The target is a bacterial NodB homology domain-containing protein: MRLAHNIGNIKHSNYHTREQILACEEPIGFDGVYRSVYKNQDVLRNKSGIMFVMGDHLGGNNEFDLENVPKLESFCTLGEVKELCRRYDFEIGWHTWSHRNLCELSEREITQEVAAPFQTKYFRYPYGEYNDLVVQCVKRAGYKQAYAVTQGVHDDPYRLFSNYVDWI

The starting design is an 85-residue minibinder: MIEEAIEKGKELLEKAKSLPKKEENPTDAILIYAEFVQALPEVISDDFLLDAFKYILSAKDTEEYFDRVIEAMEDLLEELEEKAQ

In silico complex, binder last:
């Protein structure tokens, strides 16, 4: 597969084919932006959504997550993500520095993880997991919308639902 | 505008300098730096900001953390003032 994406879920973007992206009628949330998205960017032409980036892994790879993903792959640089967002109807979002589970962290550690090095209103919780302290830290950091996955709801802008795009 | 970002940066730097350097204080300092970032014009490179954040976040203790935020804000303000010339 030459295309990778994550449509509002953390499951291995390399399993989502070009056809699955083209068929998606919802806005797309990319949790990390693989270089395969950049190389196959024509699929973004009539799409919209948010590209959530992990600060420590921009321009790096997914080695930190190999227990959950079947293949070592490279991420875009911040410049490449910003280029995609300028070219297509996508906004850049934040997905922490290290992709740690924020529910396991102290208030200090959460606050550091959610502080983005660029302007964005959009946050994605690692693993879709949040608690009241995590949400408070995200609000305090100035985000306007924060996305979980199936743990989210439809009527709280800091606990937003994202649909899984699984085969099942 | 660069001049507006410089004015905001000076205000935020003074706010950061007023923070108590102690463990009970939340990590508001990084949020002040992030607020400065939110006010920036597109003249500051991505690498400059990424490097500054990594520098701050690698601090070994609370005092070093606050000192690095102040230093990073001073460096960012100096960079803006150079761009404004």
């Amino acid at each position: 597969m030459r295309l990778a994406h994550n449509i509002g879920n953390i499951k291995h973007s390399n399993y989502h084919t070009r056809e699955q992206i083209l068929a998606c009628e919802e806005p797309i949330g990319f949790d990390g932006v693989y270089r395969s998205v950049y190389k196959n960017q024509d699929v973004l032409r009539n799409k919209s959504g948010i590209m959530f980036v992990m600060g420590d892994h921009l321009g790096g790879n997914n080695e930190f997550d190999l227990e959950n993903v079947p293949k070592l792959e490279s991420f875009c640089t911040l410049g490449e993500v910003k280029e995609l967002c300028r070219r297509y109807d996508f906004e850049i979002g934040w997905h922490t520095w290290s992709h740690r589970n924020l529910c396991e962290l102290s208030e200090r550690e959460i606050t550091q993880e959610v502080a983005a090095p660029f302007q964005t209103k959009y946050f994605r919780y690692p693993y879709g997991e949040y608690n009241d302290l995590v949400v408070q830290c995200v609000k305090r950091a100035g985000y306007k919308q924060a996305y979980a996955v199936t743990q989210g709801v439809h009527d709280d802008p800091y606990r937003l639902f994202s649909n899984y795009v699984d085969w099942i | 505008m660069i001049e507006e970002a410089i004015e905001k940066g000076k205000e935020l730097l003074e706010k950061a300098k007023s923070l108590p350097k102690k463990e009970e204080n939340p990590t508001d300092a990084i949020l002040i730096y992030a607020e400065f970032v939110q006010a920036l014009p597109e003249v500051i490179s991505d690498d400059f900001l990424l490097d500054a954040f990594k520098y701050i976040l690698s601090a070994k203790d609370t005092e070093e953390y606050f000192d690095r935020v102040i230093e990073a804000m001073e460096d960012l303000l100096e960079e803006l003032e150079e761009k404004a010339q």

The site on the target combines helices and loops. Its helices supply Leu78, Gly79 and Lys82; Glu107, Arg108, Thr111 and Gln112; and Arg140 and Ala141. Its loops supply Leu58, Trp97 and the stretch from Ala115 to Thr120. The binder approaches mainly through helix 2, which carries Thr27, Ile30, Leu31, Val37 and Gln38, and helix 3, which carries Asp46, Leu50, Phe53, Lys54 and Leu57.

Every structure and every verdict on binding here comes from calculation, not measurement. Each trial alters the working design, meaning the best so far, and is compared with it. Replacements always refer to the binder.

Trial 1 combines p.Thr27Asn in helix 2 with p.Asp46Trp in helix 3, and predicted affinity falls sharply. Asn27 hydrogen-bonds to the target's Thr111 but gives up threonine's contact with Arg108. Trp46 reaches further, to the target's Ile92 and Phe118, yet cannot form aspartate's salt bridge with Lys82. The lost charge pair may outweigh the added surface, though either replacement could be responsible.

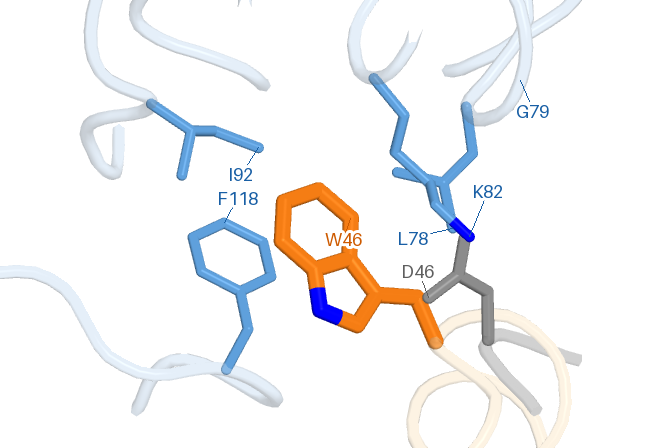
The replacement p.Asp46Trp near the target's Leu78, Lys82, Ile92 and Phe118, with the old side chain gray, the new one orange and target residues blue. In every panel, a dashed line is a polar contact in that particular model; the discussion ignores those that don't recur across predictions.

In trial 2, p.Ala39Asn and p.Leu57Val together score far below the working design. Ala39, in helix 2, only grazes the target's Gln119, while Leu57, in helix 3, rests against Trp97 and Gln112. The variant cannot be placed reliably on the target, so its contacts are unknown. Valine's shorter reach and weaker preference for helices are possible causes.

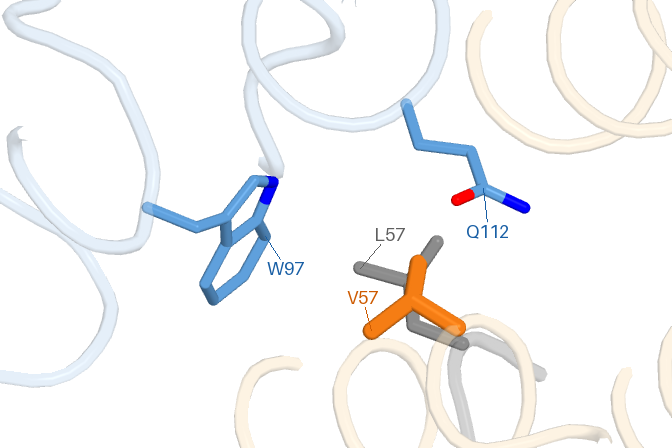
The replacement p.Leu57Val beside the target's Trp97 and Gln112.

Trial 3 pairs p.Thr27Ala with p.Asp46Tyr and is disfavored by the calculation. Ala27 keeps the target's Thr111 but loses Arg108. Tyr46 adds contact with the target's Phe118 at the cost of the Lys82 salt bridge, and the binder's Leu50 slips off Leu78. Again an aromatic ring replaces the charge pair, and again position 27 clouds the attribution.

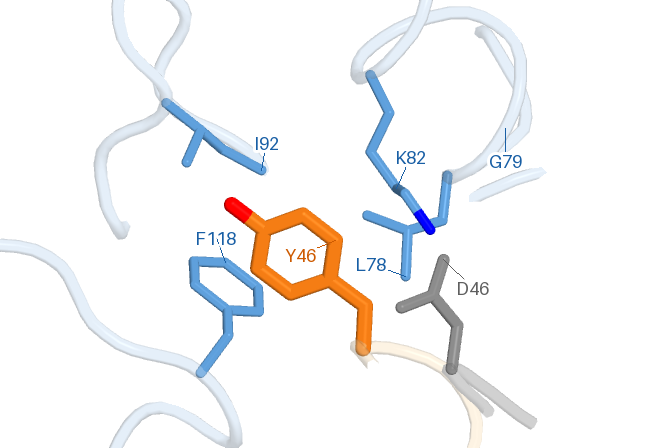
The replacement p.Asp46Tyr near the target's Leu78, Lys82 and Phe118.

For trial 4, p.Glu23Arg with p.Phe53Ala is computed to be strongly unfavorable, and no dependable bound structure emerges. Phe53, in helix 3, normally covers the target's Trp97, Ala115, Ala116 and Pro117, a nonpolar patch that a methyl group could hardly fill. Glu23, in helix 2, lies just within reach of the target's Arg108, which might repel an arginine. Both changes could contribute.

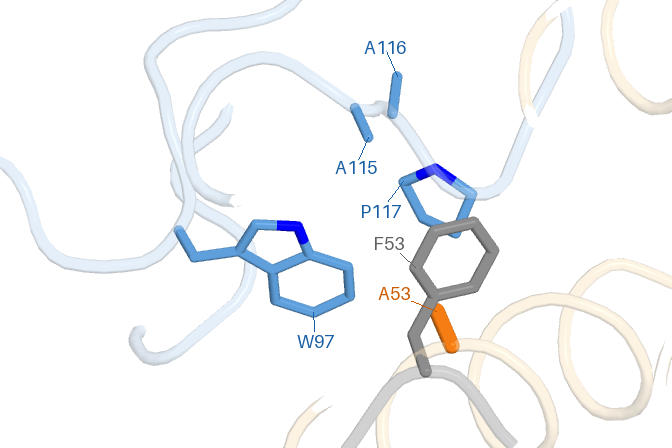
The replacement p.Phe53Ala facing the target's Trp97, Ala115, Ala116 and Pro117.

Trial 5 introduces p.Leu31Phe and p.Lys54Arg, and the variant ranks lower. Phe31 retains leucine's contacts with the target's Thr111, Arg140 and Ala141 and adds Val114 and Ala115. In helix 3, however, Arg54 leaves the target's Trp97 and merely brushes Gly55, while the binder's Leu50 loses Leu78. A gain on one helix comes with losses on the other.

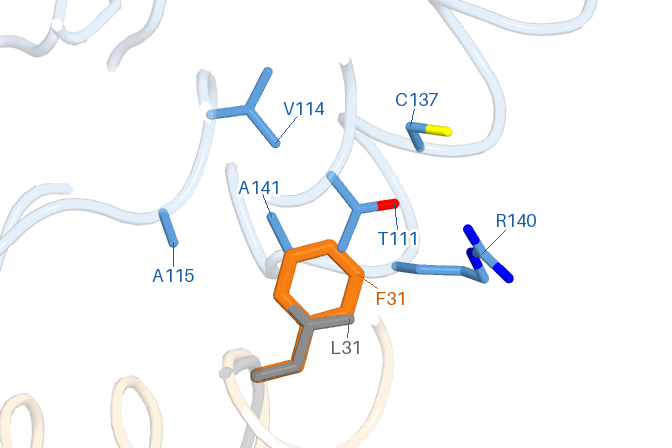
The replacement p.Leu31Phe among the target's Thr111, Val114, Ala115, Arg140 and Ala141.

With p.Ala34Asn alone in trial 6, predicted affinity falls. Ala34, in helix 2, has only marginal contact with the target's Ala115 and Ala116. Asparagine settles against Ala115 and hydrogen-bonds to the backbone of Ala141, and the binder's Tyr65 gains a hydrogen bond to the target's Gln112. The binder's Leu31 loses Ala141, but on balance the contacts do not explain the decline.

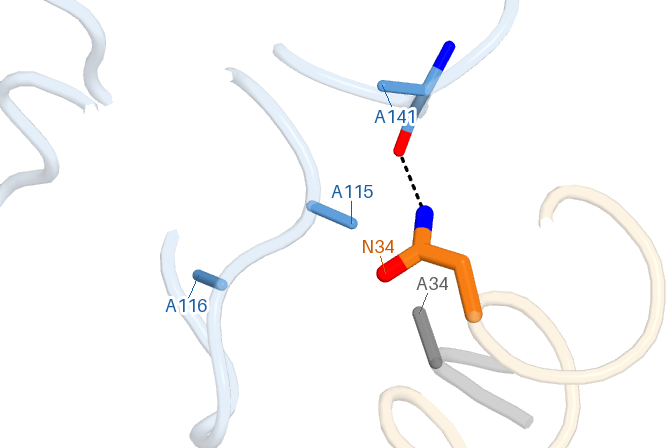
The replacement p.Ala34Asn near the target's Ala115, Ala116 and Ala141.

Trial 7 tests p.Asp46Gln with p.Thr62Glu, a combination heavily disfavored by the calculation. Its position on the target is too uncertain to interpret. Neutral glutamine cannot reproduce the salt bridge to the target's Lys82, whereas Thr62, in helix 4, only skims Arg108 to begin with. Suspicion falls on the lost aspartate, although it is not tested separately.

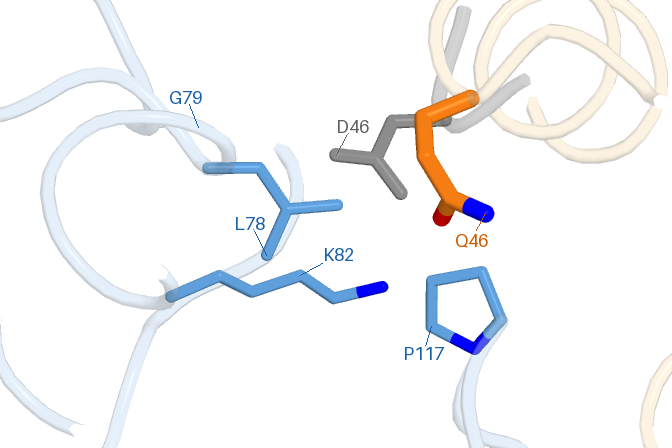
The replacement p.Asp46Gln near the target's Leu78, Gly79, Lys82 and Pro117.

In trial 8, p.Leu31Phe by itself scores far below the working design. The ring keeps leucine's partners and adds the target's Val114, but the binder's Gln38 loses its hydrogen bond to the backbone of the target's Phe118. Extra bulk may disturb the seating of helix 2. That bond survives in trial 5, which could explain the milder decline there.

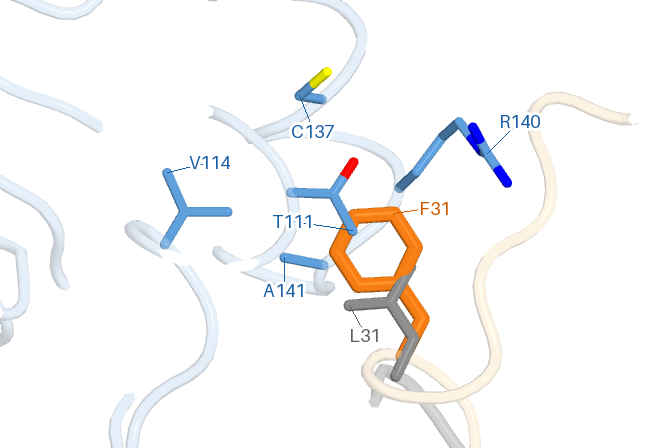
The replacement p.Leu31Phe among the target's Thr111, Val114, Arg140 and Ala141.

Trial 9 makes p.Leu49Met in helix 3, and predicted affinity rises. Leucine scarcely reaches the target's Pro117, while the longer, flexible methionine lies against its nonpolar ring. The binder's Tyr65 also meets the target's Gln112, although Leu50 loses Leu78. A closer fit to the proline is a plausible reason, and Met49 enters the working design.

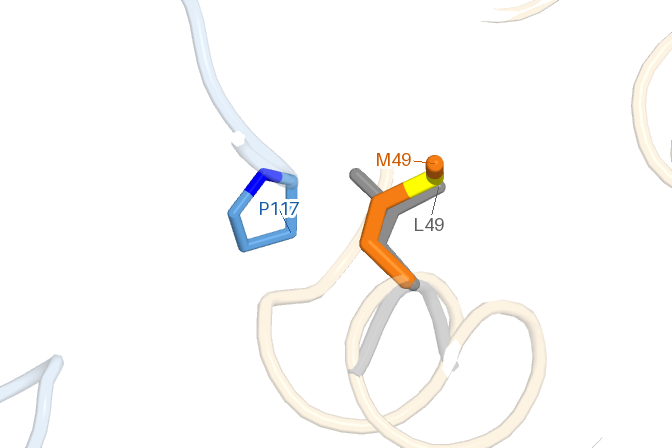
The replacement p.Leu49Met beside the target's Pro117.

Trial 10 joins p.Thr27Ile to p.Ala34Asn, and the pair is favored by the calculation. Position 27 moves from the target's Thr111 to Glu107 and Arg108, whose side chains have carbon stems suited to isoleucine. Asn34 again hydrogen-bonds to the backbone of the target's Ala141. Since it is unfavorable alone in trial 6, either Ile27 supplies the gain or asparagine works differently alongside Ile27 and Met49. Both replacements are carried forward.

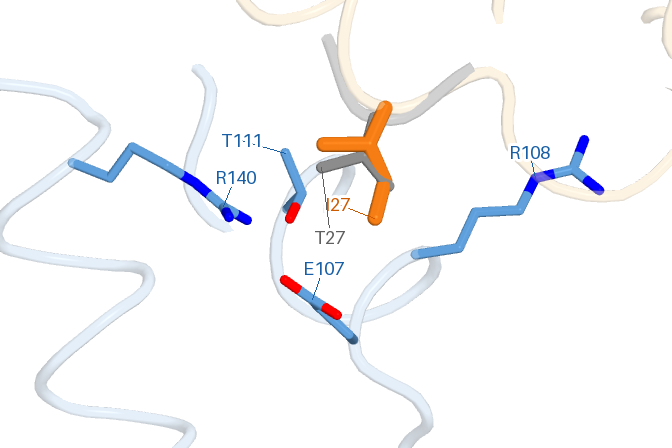
The replacement p.Thr27Ile near the target's Glu107, Arg108, Thr111 and Arg140.

After p.Ala59Ser in trial 11, predicted affinity is essentially unchanged. This position lies in a binder loop, and neither side chain makes lasting contact with the target, so the added hydroxyl has no evident partner there. The working design keeps alanine.

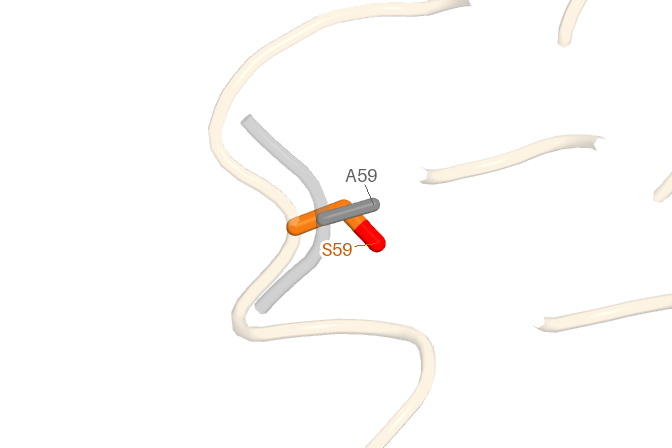
The replacement p.Ala59Ser, with no target residue close enough to be drawn.

Trial 12 restores the original residue through p.Met49Leu and ranks lower. Both side chains touch the target's Pro117 in this background, so the contacts alone do not explain the difference. Still, the comparison agrees with trial 9, and methionine stays.

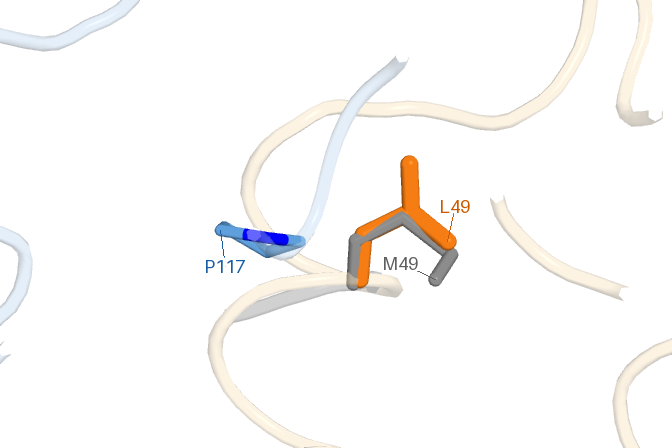
The replacement p.Met49Leu beside the target's Pro117.

Together, p.Ile27Tyr and p.Phe53Trp in trial 13 are computed to be strongly unfavorable. Tyr27 hydrogen-bonds to the target's Glu107 and Arg140 and touches Thr111, but leaves Arg108. Trp53 keeps the target's Trp97 and Ala115 while losing Ala116 and Pro117, and the binder's Ile30 gains Gln112. The larger rings may fit poorly despite the new bonds, though their effects cannot be separated.

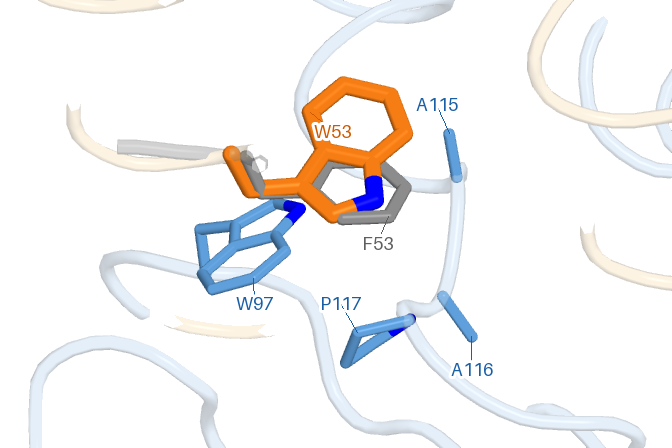
The replacement p.Phe53Trp facing the target's Trp97, Ala115, Ala116 and Pro117.

Trial 14 shortens a helix 2 side chain with p.Gln38Asn, which scores below the working design. Glutamine hydrogen-bonds to the backbone of the target's Phe118 and Thr120. Asparagine loses these bonds, leaving only the one from its own backbone to the target's Gln119. The amide is the same, but one carbon less apparently puts it out of reach.

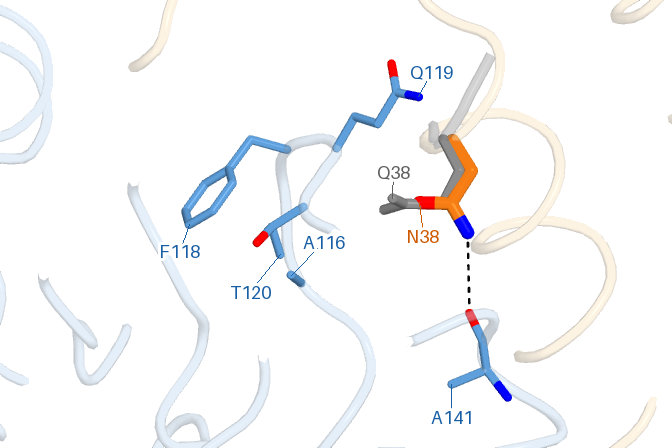
The replacement p.Gln38Asn near the target's Phe118, Gln119 and Thr120.

Trial 15 brings p.Pro26Ala and p.Ala29Leu into helix 2, and the variant ranks higher. Position 26 touches the target's Arg108 before and after, and position 29 has no persistent target contact either way. The changes appear elsewhere: the binder's Glu23 forms a salt bridge with Arg108, Ile30 gains Arg108 and Gln112, and Phe53 loses Ala115. Removing proline or adding leucine may adjust how the helix sits. Both join the working design.

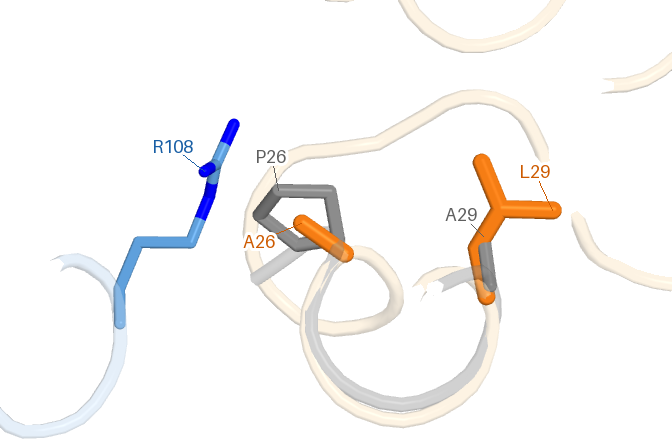
The replacements p.Pro26Ala and p.Ala29Leu, with the target's Arg108.

In trial 16, p.Asn34Asp with p.Leu50Thr is computed to be unfavorable. Aspartate, lacking asparagine's amide donor, loses the bond to the backbone of the target's Ala141 and rests against Ala115. The smaller, polar Thr50 largely withdraws from the target's Leu78, Trp97 and Pro117. The binder's Phe53 regains Ala115, but Val37 loses Phe118. Either replacement could account for the decline.

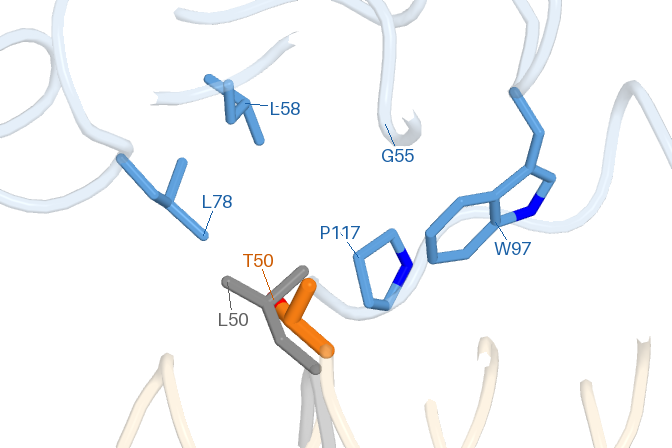
The replacement p.Leu50Thr near the target's Leu78, Trp97 and Pro117.

Trial 17 combines p.Leu31Ser with p.Ala39Tyr, and predicted affinity falls steeply. Serine keeps only a trace of leucine's contact with the target's Thr111 and Arg140, and Tyr39 loses alanine's faint touch on Gln119. The binder's Ile30 leaves the target's Arg108, while Phe53 recovers Ala115. Serine probably underfills its space, though the tyrosine may share responsibility.

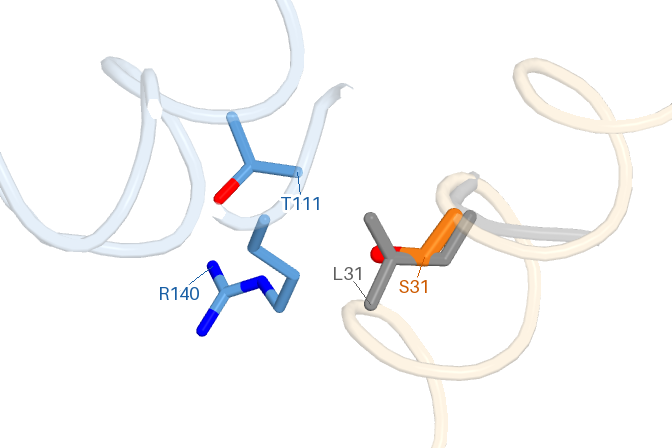
The replacement p.Leu31Ser beside the target's Thr111 and Arg140.

The best design overall comes from trial 15 and carries p.Pro26Ala, p.Thr27Ile, p.Ala29Leu, p.Ala34Asn and p.Leu49Met. It ranks far above the start in predicted affinity, and its interface is modelled with confidence.

Its sequence is: MIEEAIEKGKELLEKAKSLPKKEENAIDLILIYNEFVQALPEVISDDFMLDAFKYILSAKDTEEYFDRVIEAMEDLLEELEEKAQ

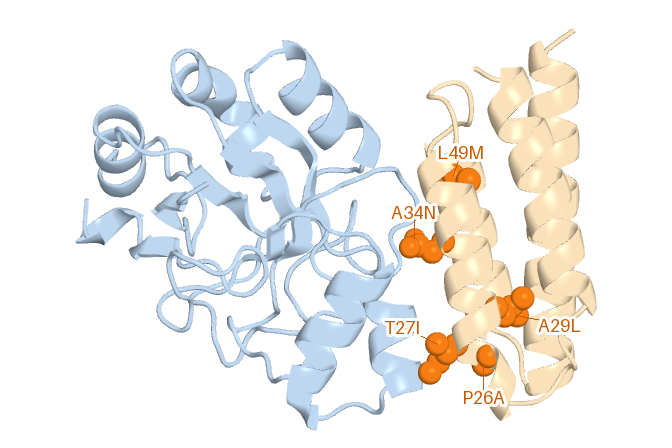
The whole final complex, with the target pale blue, the binder pale orange and side chains that differ from the start as orange spheres.

For this target, the predictions favor nonpolar coverage of Trp97 and Pro117, bordered by well-placed polar groups. On binder helix 3, that means Met49, Leu50 and Phe53, with Leu57 against the target's Gln112 and an acidic Asp46 facing Lys82. On helix 2, Gln38 needs its full length to reach the target's loop backbone, beside the nonpolar Val37. Aliphatic Ile27, Ile30 and Leu31 cover the target's surface from Glu107 to Gln112 and Arg140. The binder's Glu23 pairs with the target's Arg108, and Tyr65 bonds to Gln112. Ala26 with Leu29, and Ile27 with Asn34, are supported only as pairs.

The clearest things to avoid, by these calculations, are phenylalanine at binder position 31, asparagine at 38 and a return to leucine at 49. Paired replacements also caution against neutralizing Asp46, shrinking Leu31, Leu50 or Leu57, and making Phe53 either much smaller or larger. Added contacts do not reliably raise predicted affinity, particularly when they displace existing ones.